# Side-chain changes in an antibody Fv against phosphopantetheine adenylyltransferase

The target is phosphopantetheine adenylyltransferase from Actinomycetota: MSTVLYPGSFDPVHNGHIEIIDVASHLFDDVVVAALRNPQKGQTMFDVDERAEMLRESVSHLGNVKVVGFSKLVVEVARDVGADFIIKGLRAVSDFESEMHQAHMNLAISGVHTVFIPSATTHSFVASKLIREIARFGGDVTSMVPEPVAKRLAERFAE

The starting Fv, with heavy (HC) and light (LC) chains each numbered sequentially: VH: QVQLQQSGPRLVRPSQTLSLTCAISGDSISNDGVGLSWIRQSPSRGLEWLGRTVYRKRWRNYYAVSVKSRITVNPDTSRNQFTLQLNSVTPEDTALYYCARSRHDNSYSGDFDYWGQGTLVTVSS VL: QSALTQPASVSGSPGQSITISCTGTSSKDIISGYISWYQQHPDKAPKVLLYDYRKLASGVSSRFSGSKSGNTASLTISGLQAEDQADYHCSSDFTPYVDVFGGGTKLTVL

The predicted pose of the binder on its target:
């Protein structure tokens, strides 16, 4: 029985994340998606409860996916949920160096290996930072995010 | 109309194995994603979930940390039943034992929508 | 020890609304959104009232409602009736795939 941990900020979750979760749900028996409570000091658009709720709504059709929040080392979460591997998505080659460094550190501390899954080219340029910027200026992101996310972005910026 | 019917002994001696059976009518235990759990209740600990078996592509088992070294939950698809085996019992295992089914689209935990009638098991010499 | 804290008892008069809280410990970093509420009358098995913190189970009165804020889920019973006198339990998957129950709350209808 294989369990994988997919950690991230998910602020907000977007279609690139959903693609990775969907692929992982077919490769592994169980997938735990873990939203980082405080990914950067004082600078999230949505709090962890909102991000977790958007995630749960967006993956509700996948029966082997669970969503949690965390505020400790990823490797400690992996131990707590019984994950055999950590997964990360890769959008572009430029992400690889920093993700590989983190994967090496996690392996050194805990012995937990990281599996990388490249995203489809249609999602390779999607990033939560860009989603937030486009939405803040009134741009349409409905093709880039799940419907629950699009709804919450619209509500947030309707003011 | 799903119904859960429990059977098994009500008195077990210390160090022996507690075995209980839960028979389900009105639905198949091998339906995808249906969780089949054992939960016990005592005055000192309240409700305590012990473990679950669930079919999703294959049978999967999940156990509470407090009992995972002693517990087994097994499905029996031919009889549409599932069983609890709790090894090496002590008087602290005296409790009212329930079987329960959970309903989920995307989770194997929580949401116990059907419960058995309960079996009070006493562990005593 | 339960990782979910509920008040030991609450009381209310017929027709009033009451709220029962269910709080996760602040020492845990894993947050679950899969919260359920159960009603249990004496000598009966628990009956699910709410799942996914706010969704009514089949056949359950809309007088029962649920909400969540931070690490606290709340069950509200409006229009309190004598038959609402029972024990109330919350549950959550504290660690994914592992369920935890709160300690329970005894509701007395005065």
């Amino acid at each position: 029985m294989s369990t994988v941990l997919y950690p991230g900020s998910f602020d907000p979750v977007h279609n690139g994340h959903i693609e990775i979760i969907d692929v992982a749900s077919h490769l592994f028996d169980d997938v735990v998606v873990a939203a980082l409570r405080n990914p950067q000091k004082g600078q999230t658009m949505f709090d962890v409860d909102e991000r977790a709720e958007m995630l749960r709504e967006s993956v509700s059709h996948l029966g082997n996916v669970k969503v949690v929040g965390f505020s400790k080392l990823v490797v400690e979460v992996a131990r707590d949920v019984g994950a055999d591997f950590i997964i990360k998505g890769l959008r572009a080659v430029s992400d690889f160096e920093s993700e590989m460094h983190q994967a090496h550190m996690n392996l050194a501390i805990s012995g937990v290996h990281t599996v990388f899954i490249p995203s489809a080219t249609t999602h390779s340029f999607v990033a939560s930072k860009l989603i937030r910027e486009i939405a803040r200026f009134g741009g349409d992101v409905t093709s880039m995010v799940p419907e629950p996310v699009a709804k919450r972005l619209a509500e947030r910026f309707a003011e | 109309q799903v119904q859960l019917q429990q059977s098994g002994p009500r008195l077990v001696r210390p160090s022996q194995t507690l075995s209980l059976t839960c028979a389900i009518s009105g639905d198949s235990i091998s339906n995808d994603g249906v969780g089949l759990s054992w939960i016990r209740q005592s005055p000192s600990r309240g409700l305590e979930w012990l473990g679950r078996t669930v079919y999703r592509k294959r049978w999967r088992n999940y156990y509470a940390v407090s009992v995972k070294s002693r517990i087994t939950v097994n499905p029996d698809t031919s009889r549409n039943q599932f069983t609890l085996q709790l090894n090496s019992v002590t008087p602290e295992d005296t409790a009212l034992y329930y079987c329960a089914r959970s309903r989920h689209d995307n989770s194997y935990s929580g949401d116990f929508d059907y419960w058995g009638q309960g079996t009070l098991v006493t562990v005593s010499s | 020890q339960s990782a979910l804290t509920q008040p030991a008892s609450v009381s209310g008069s017929p027709g009033q609304s009451i709220t029962i809280s269910c709080t996760g410990t602040s020492s845990k970093d894993i947050i679950s959104g899969y919260i359920s509420w159960y009603q249990q009358h004496p000598d009966k098995a628990p009956k699910v009232l709410l799942y996914d913190y706010r969704k009514l189970a089949s056949g359950v009165s809309s007088r029962f409602s649920g909400s969540k804020s931070g690490n606290t889920a709340s069950l509200t019973i409006s229009g309190l009736q004598a038959e609402d006198q029972a024990d109330y339990h919350c549950s959550s998957d504290f660690t994914p795939y592992v369920d935890v129950f709160g300690g329970g709350t005894k509701l007395t209808v005065l």

Every structure here is a prediction, and every statement about binding is drawn from those predictions, with nothing measured.

## The light-chain loops L1 and L3

The first mutant combines LC Asp29Ser with LC Pro96Glu, and computed binding goes down sharply. In the starting design, our template, LC Asp29 hydrogen-bonds to target Ser71 and leans on target Lys72, while LC Pro96 sits against target Val32, Lys66, Val68 and Val81. The mutant cannot be placed reliably, so there are no new contacts to read. A carboxylate among three valines is plausibly costly, but the two changes are not separated.

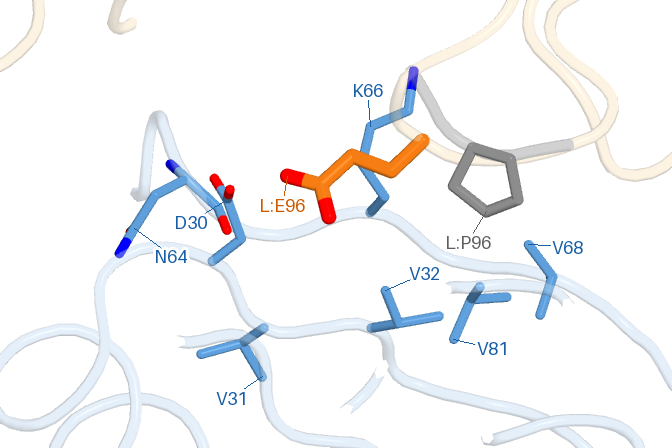
LC Pro96Glu laid onto the template's pose near target Val32, Val68 and Val81, with the old side chain gray, the new one orange and target residues blue. Only one of the repeated predictions is pictured each time, with dashes for its possible hydrogen bonds; the text counts only contacts that most of the models share.

HC Lys57His with LC Gly33Asp scores level with the template and is not kept. HC Lys57 only grazes target Ser25 and His26, and the histidine has no lasting contact. LC Asp33 turns glycine's faint contact with target Arg56 into a salt bridge, but also lies near target Asp49, so attraction and repulsion may cancel. LC Tyr34 also gains a hydrogen bond to the backbone of target Val67.

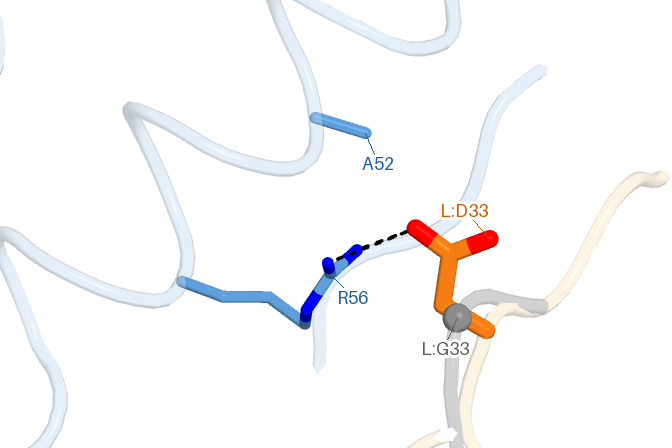
LC Gly33Asp beside target Ala52 and Arg56.

LC Pro96Trp, on its own, scores far below the template. Where proline rested against the target's valines, tryptophan yields no dependable pose. Being hydrophobic is evidently not enough: the indole may be too large, or the loop may need proline's constrained backbone.

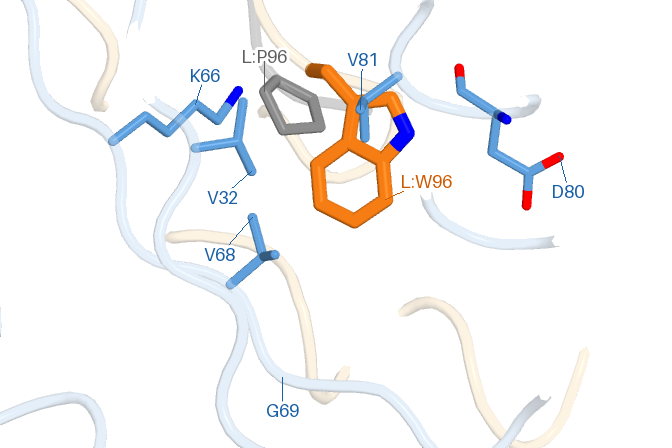
LC Pro96Trp with target Val32, Lys66, Val68 and Val81.

With LC Tyr34Ile, computed binding is essentially unchanged, and the tyrosine stays. Either side chain lies against target Arg56, so that contact seems not to require a ring. Elsewhere, HC Tyr62 lets go of target Met1 and Asp30 at no apparent net cost.

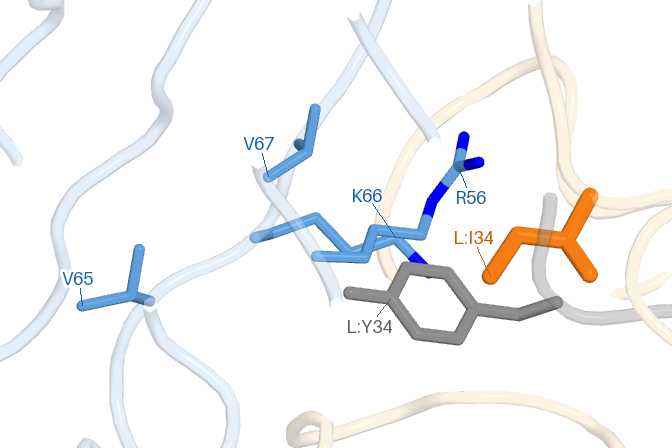
LC Tyr34Ile near target Arg56, Lys66 and Val67.

LC Tyr97Phe sends computed binding up sharply, and this mutant becomes the template. The ring keeps its contacts with target Asp30 and Lys66 and adds target Asn64. LC Tyr34 now hydrogen-bonds to the backbone of target Val67, while HC Arg56 leaves target Gly63 and HC Arg60 loses its salt bridge to target Asp30. The deleted hydroxyl had no hydrogen-bond partner on the target, so its removal may spare the cost of burying a polar group. The Val67 bond is unlikely to be the whole explanation, since it appeared earlier without benefit.

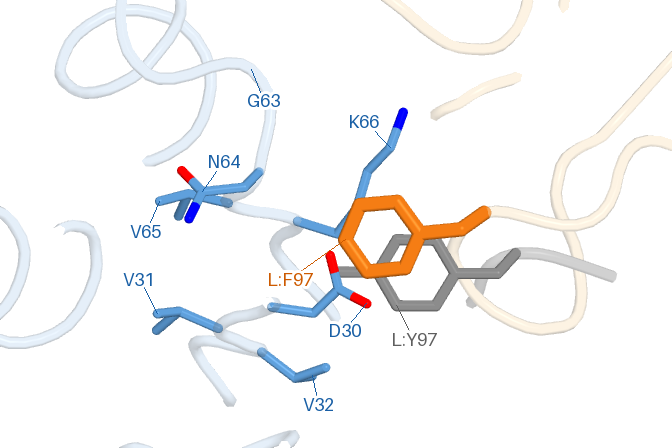
LC Tyr97Phe among target Asp30, Val32, Asn64 and Lys66.

## The heavy-chain loops and the light-chain flank

HC Ser107Asn scores about the same as the new template and is set aside. The serine has no persistent contact, whereas asparagine reaches target Gly63 and Lys66. The two lost heavy-chain contacts return, and LC Arg54 pairs with target Glu57. A busier interface does not necessarily score higher.

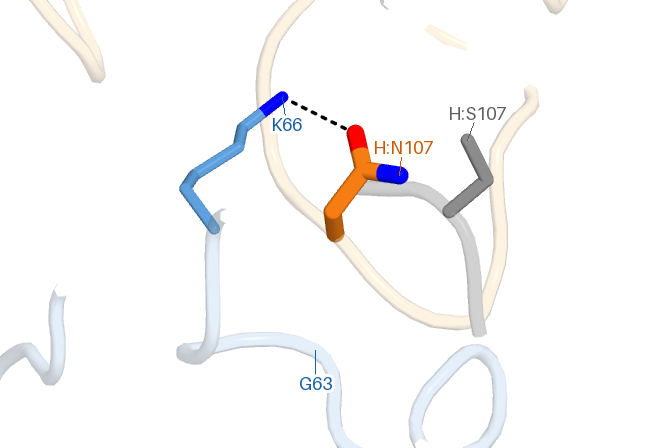
HC Ser107Asn next to target Gly63 and Lys66.

When LC Ile30Val is paired with LC Tyr34Leu, computed binding goes down steeply. LC Ile30 touches target Val68, Lys72 and Asp80, and valine, one carbon smaller, holds none of them. LC Leu34 stays against target Arg56 but gives up target Lys66 and Val67, backbone hydrogen bond included. The earlier tolerance of isoleucine at LC 34 casts suspicion on LC Val30, although that template had no Val67 bond to lose.

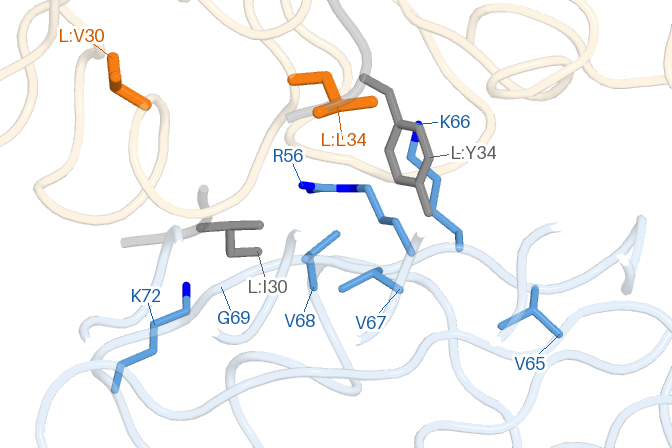
LC Ile30Val and LC Tyr34Leu with target Arg56, Val67, Val68 and Lys72.

HC Val54Arg together with HC Ser107Asn scores above the template, and both changes are carried forward. Neither old residue holds on to the target. HC Arg54 forms a salt bridge with target Asp30, hydrogen-bonds to the backbone of target Asp29 and lies along target Asn64, while HC Asn107 touches target Gly63. Nearby, HC Arg60 regains its bridge to target Asp30 but loses its bond to the Asp29 backbone. Since the asparagine alone made no difference on the same template, the gain probably comes from the long, positive arginine reaching this acidic patch, perhaps with the asparagine's help.

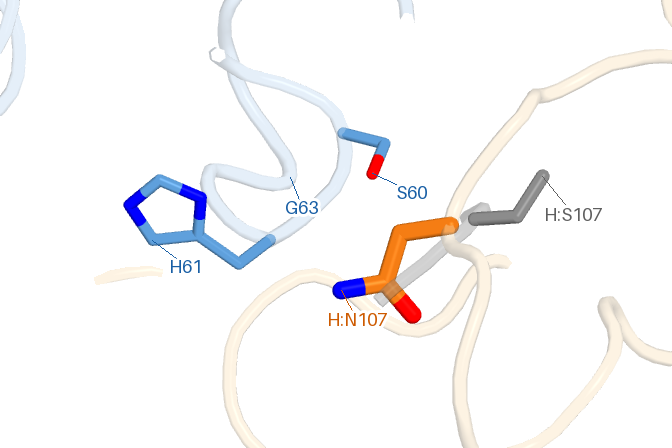
HC Ser107Asn near target Ser60, His61 and Gly63.

The mutant carrying HC Gly33Glu and LC Arg54Val scores far below this template. HC Gly33 just brushes target Gly63, and LC Arg54 bridges to target Glu53 while sitting near the like charge of target Arg152. No trustworthy pose emerges. Crowding at the glycine site or loss of the salt bridge could each be responsible.

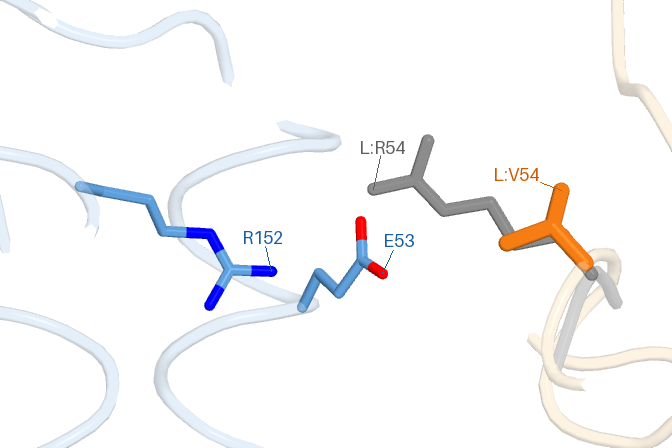
LC Arg54Val laid onto the template's pose, with target Glu53 and Arg152.

Computed binding goes down with HC Tyr108Arg. The tyrosine rests on target Arg56 and Ser60, whereas the arginine finds no stable partner, and HC Arg54 slips off target Asn64. An aromatic ring can lie comfortably against target Arg56, where a second positive charge is probably repelled.

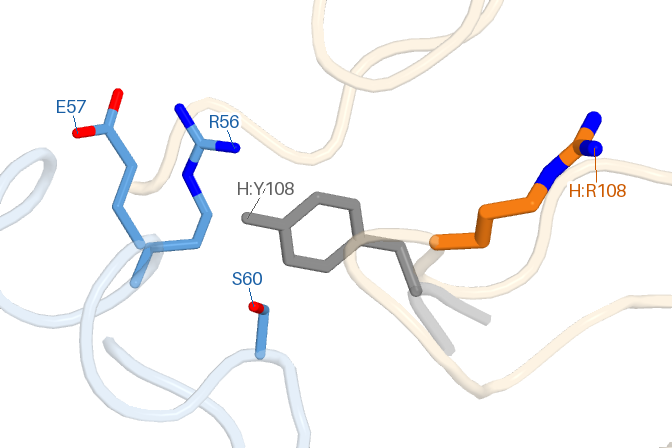
HC Tyr108Arg beside target Arg56, Glu57 and Ser60.

## Along the target from Gly63 to Lys72

Combining LC Tyr34Lys and LC Phe97Trp drives computed binding far down. The lysine retains only target Arg56, a like charge, and loses target Lys66 and the Val67 backbone bond. The tryptophan keeps target Asp30, Val32 and Lys66, but trades Asn64 for Val31. Repulsion at one site and excess bulk at the other are both plausible, and this pair cannot distinguish them.

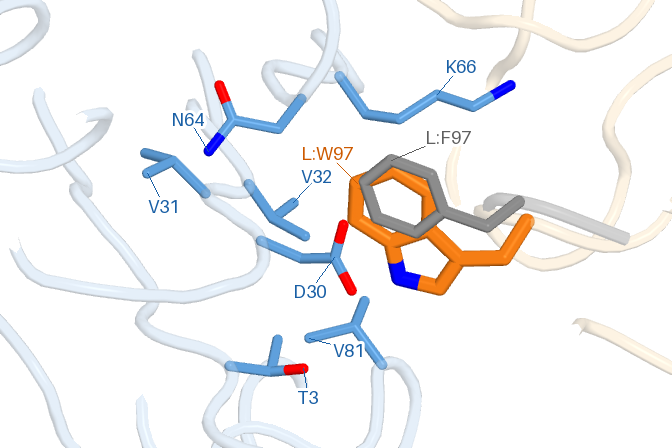
LC Phe97Trp among target Asp30, Val31, Val32, Asn64 and Lys66.

HC Arg56Tyr with LC Tyr34Pro scores below the template. HC Arg56 hydrogen-bonds to target Ser25 and Asn64, while its replacement bonds to the backbone of target Gly63 and still touches Asn64. LC Pro34 keeps only target Arg56. The Fv shifts, and HC Arg54 loses its hold on target Asp29, Asp30 and Asn64. That loss may explain the decline, though either change could have caused the movement.

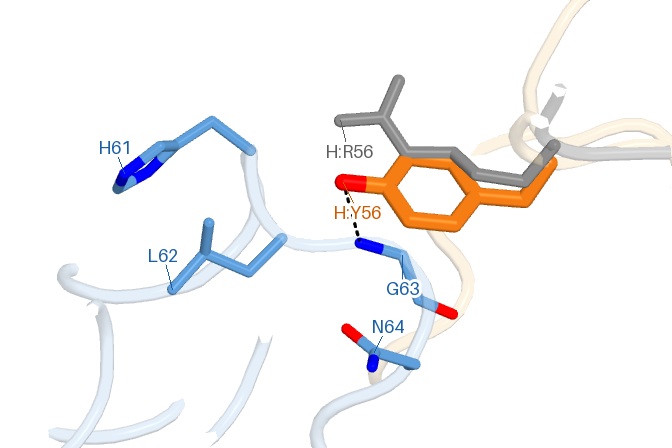
HC Arg56Tyr near target Gly63 and Asn64, with the template laid onto the mutant's pose.

For LC Ile30Tyr plus LC Pro96Arg, computed binding goes down by a large margin. The tyrosine keeps isoleucine's contacts with target Val68 and Lys72, adds Phe70, Val77 and Asp80, and hydrogen-bonds to Lys72 and Asp80. The arginine abandons proline's seat on target Val32, Lys66 and Val81 for the backbone of target Asp80. Given the other mutants at LC 96, losing proline is the likelier cause, and the tyrosine's own effect remains unknown.

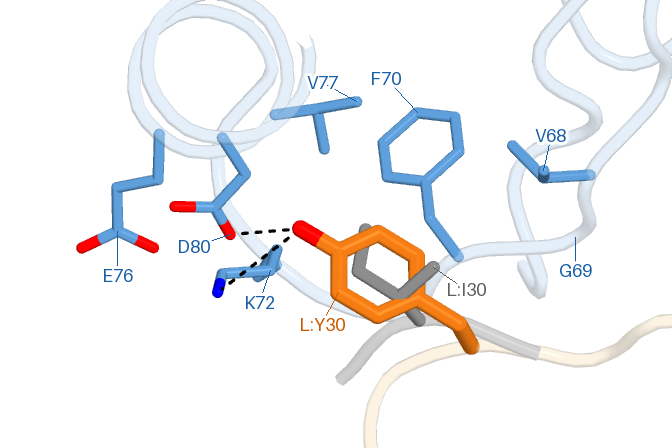
LC Ile30Tyr with target Val68, Phe70, Lys72, Val77 and Asp80.

LC Ile31Val scores below the template. The main-chain hydrogen bond to target Gly69 survives, but the shorter side chain no longer nestles against target Arg37 and Gly69. Although a few contacts also change elsewhere, the simplest reading is that isoleucine's extra carbon fills useful space.

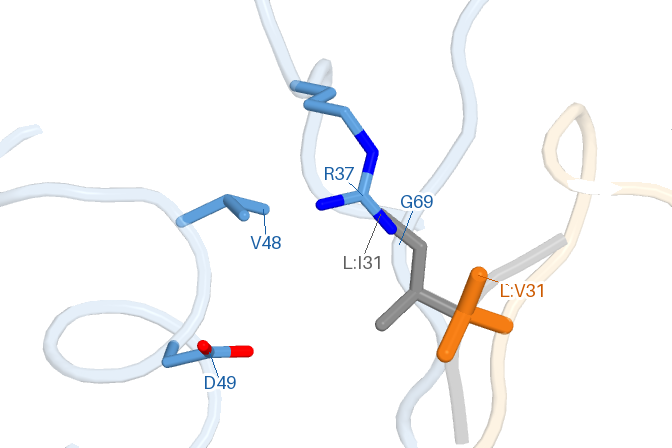
LC Ile31Val near target Arg37, Val48, Asp49 and Gly69.

## The whole interface

The best design carries LC Tyr97Phe, HC Val54Arg and HC Ser107Asn. Its computed binding is far above that of the start, and its interface is predicted with confidence.

Its sequence: VH: QVQLQQSGPRLVRPSQTLSLTCAISGDSISNDGVGLSWIRQSPSRGLEWLGRTRYRKRWRNYYAVSVKSRITVNPDTSRNQFTLQLNSVTPEDTALYYCARSRHDNNYSGDFDYWGQGTLVTVSS VL: QSALTQPASVSGSPGQSITISCTGTSSKDIISGYISWYQQHPDKAPKVLLYDYRKLASGVSSRFSGSKSGNTASLTISGLQAEDQADYHCSSDFTPFVDVFGGGTKLTVL

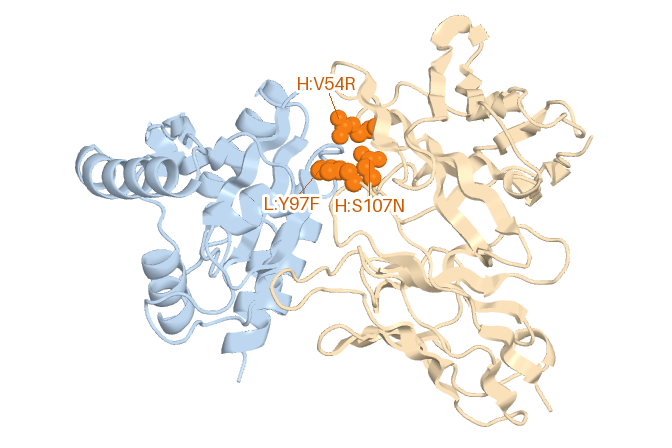
The final complex, with the target pale blue, the Fv pale orange and the side chains that differ from the start as orange spheres.

The predictions favor close-fitting nonpolar side chains along the target's strands: proline at LC 96 against target Val32 and Val81, phenylalanine at LC 97 beside target Asn64 and Lys66, and isoleucine at LC 31 and probably LC 30. Tyrosine suits HC 108, against target Arg56. It is also the safest choice at LC 34, although isoleucine is tolerated there in the starting design.

Around this center, the predictions favor complementary charge. HC Arg54, Arg58 and Arg60 meet the acidic pair of target Asp29 and Asp30, LC Asp93 pairs with target Lys66, and LC Arg54 and Lys55 face target Glu53 and Glu57. Of these, HC Arg54 has the most direct support from the mutants.

The predictions argue against charged or bulky residues at LC 96, shortening the L1 isoleucines, and placing a positive charge beside target Arg56. Extra contacts at the edge are not expected to make up for a poor fit at the center.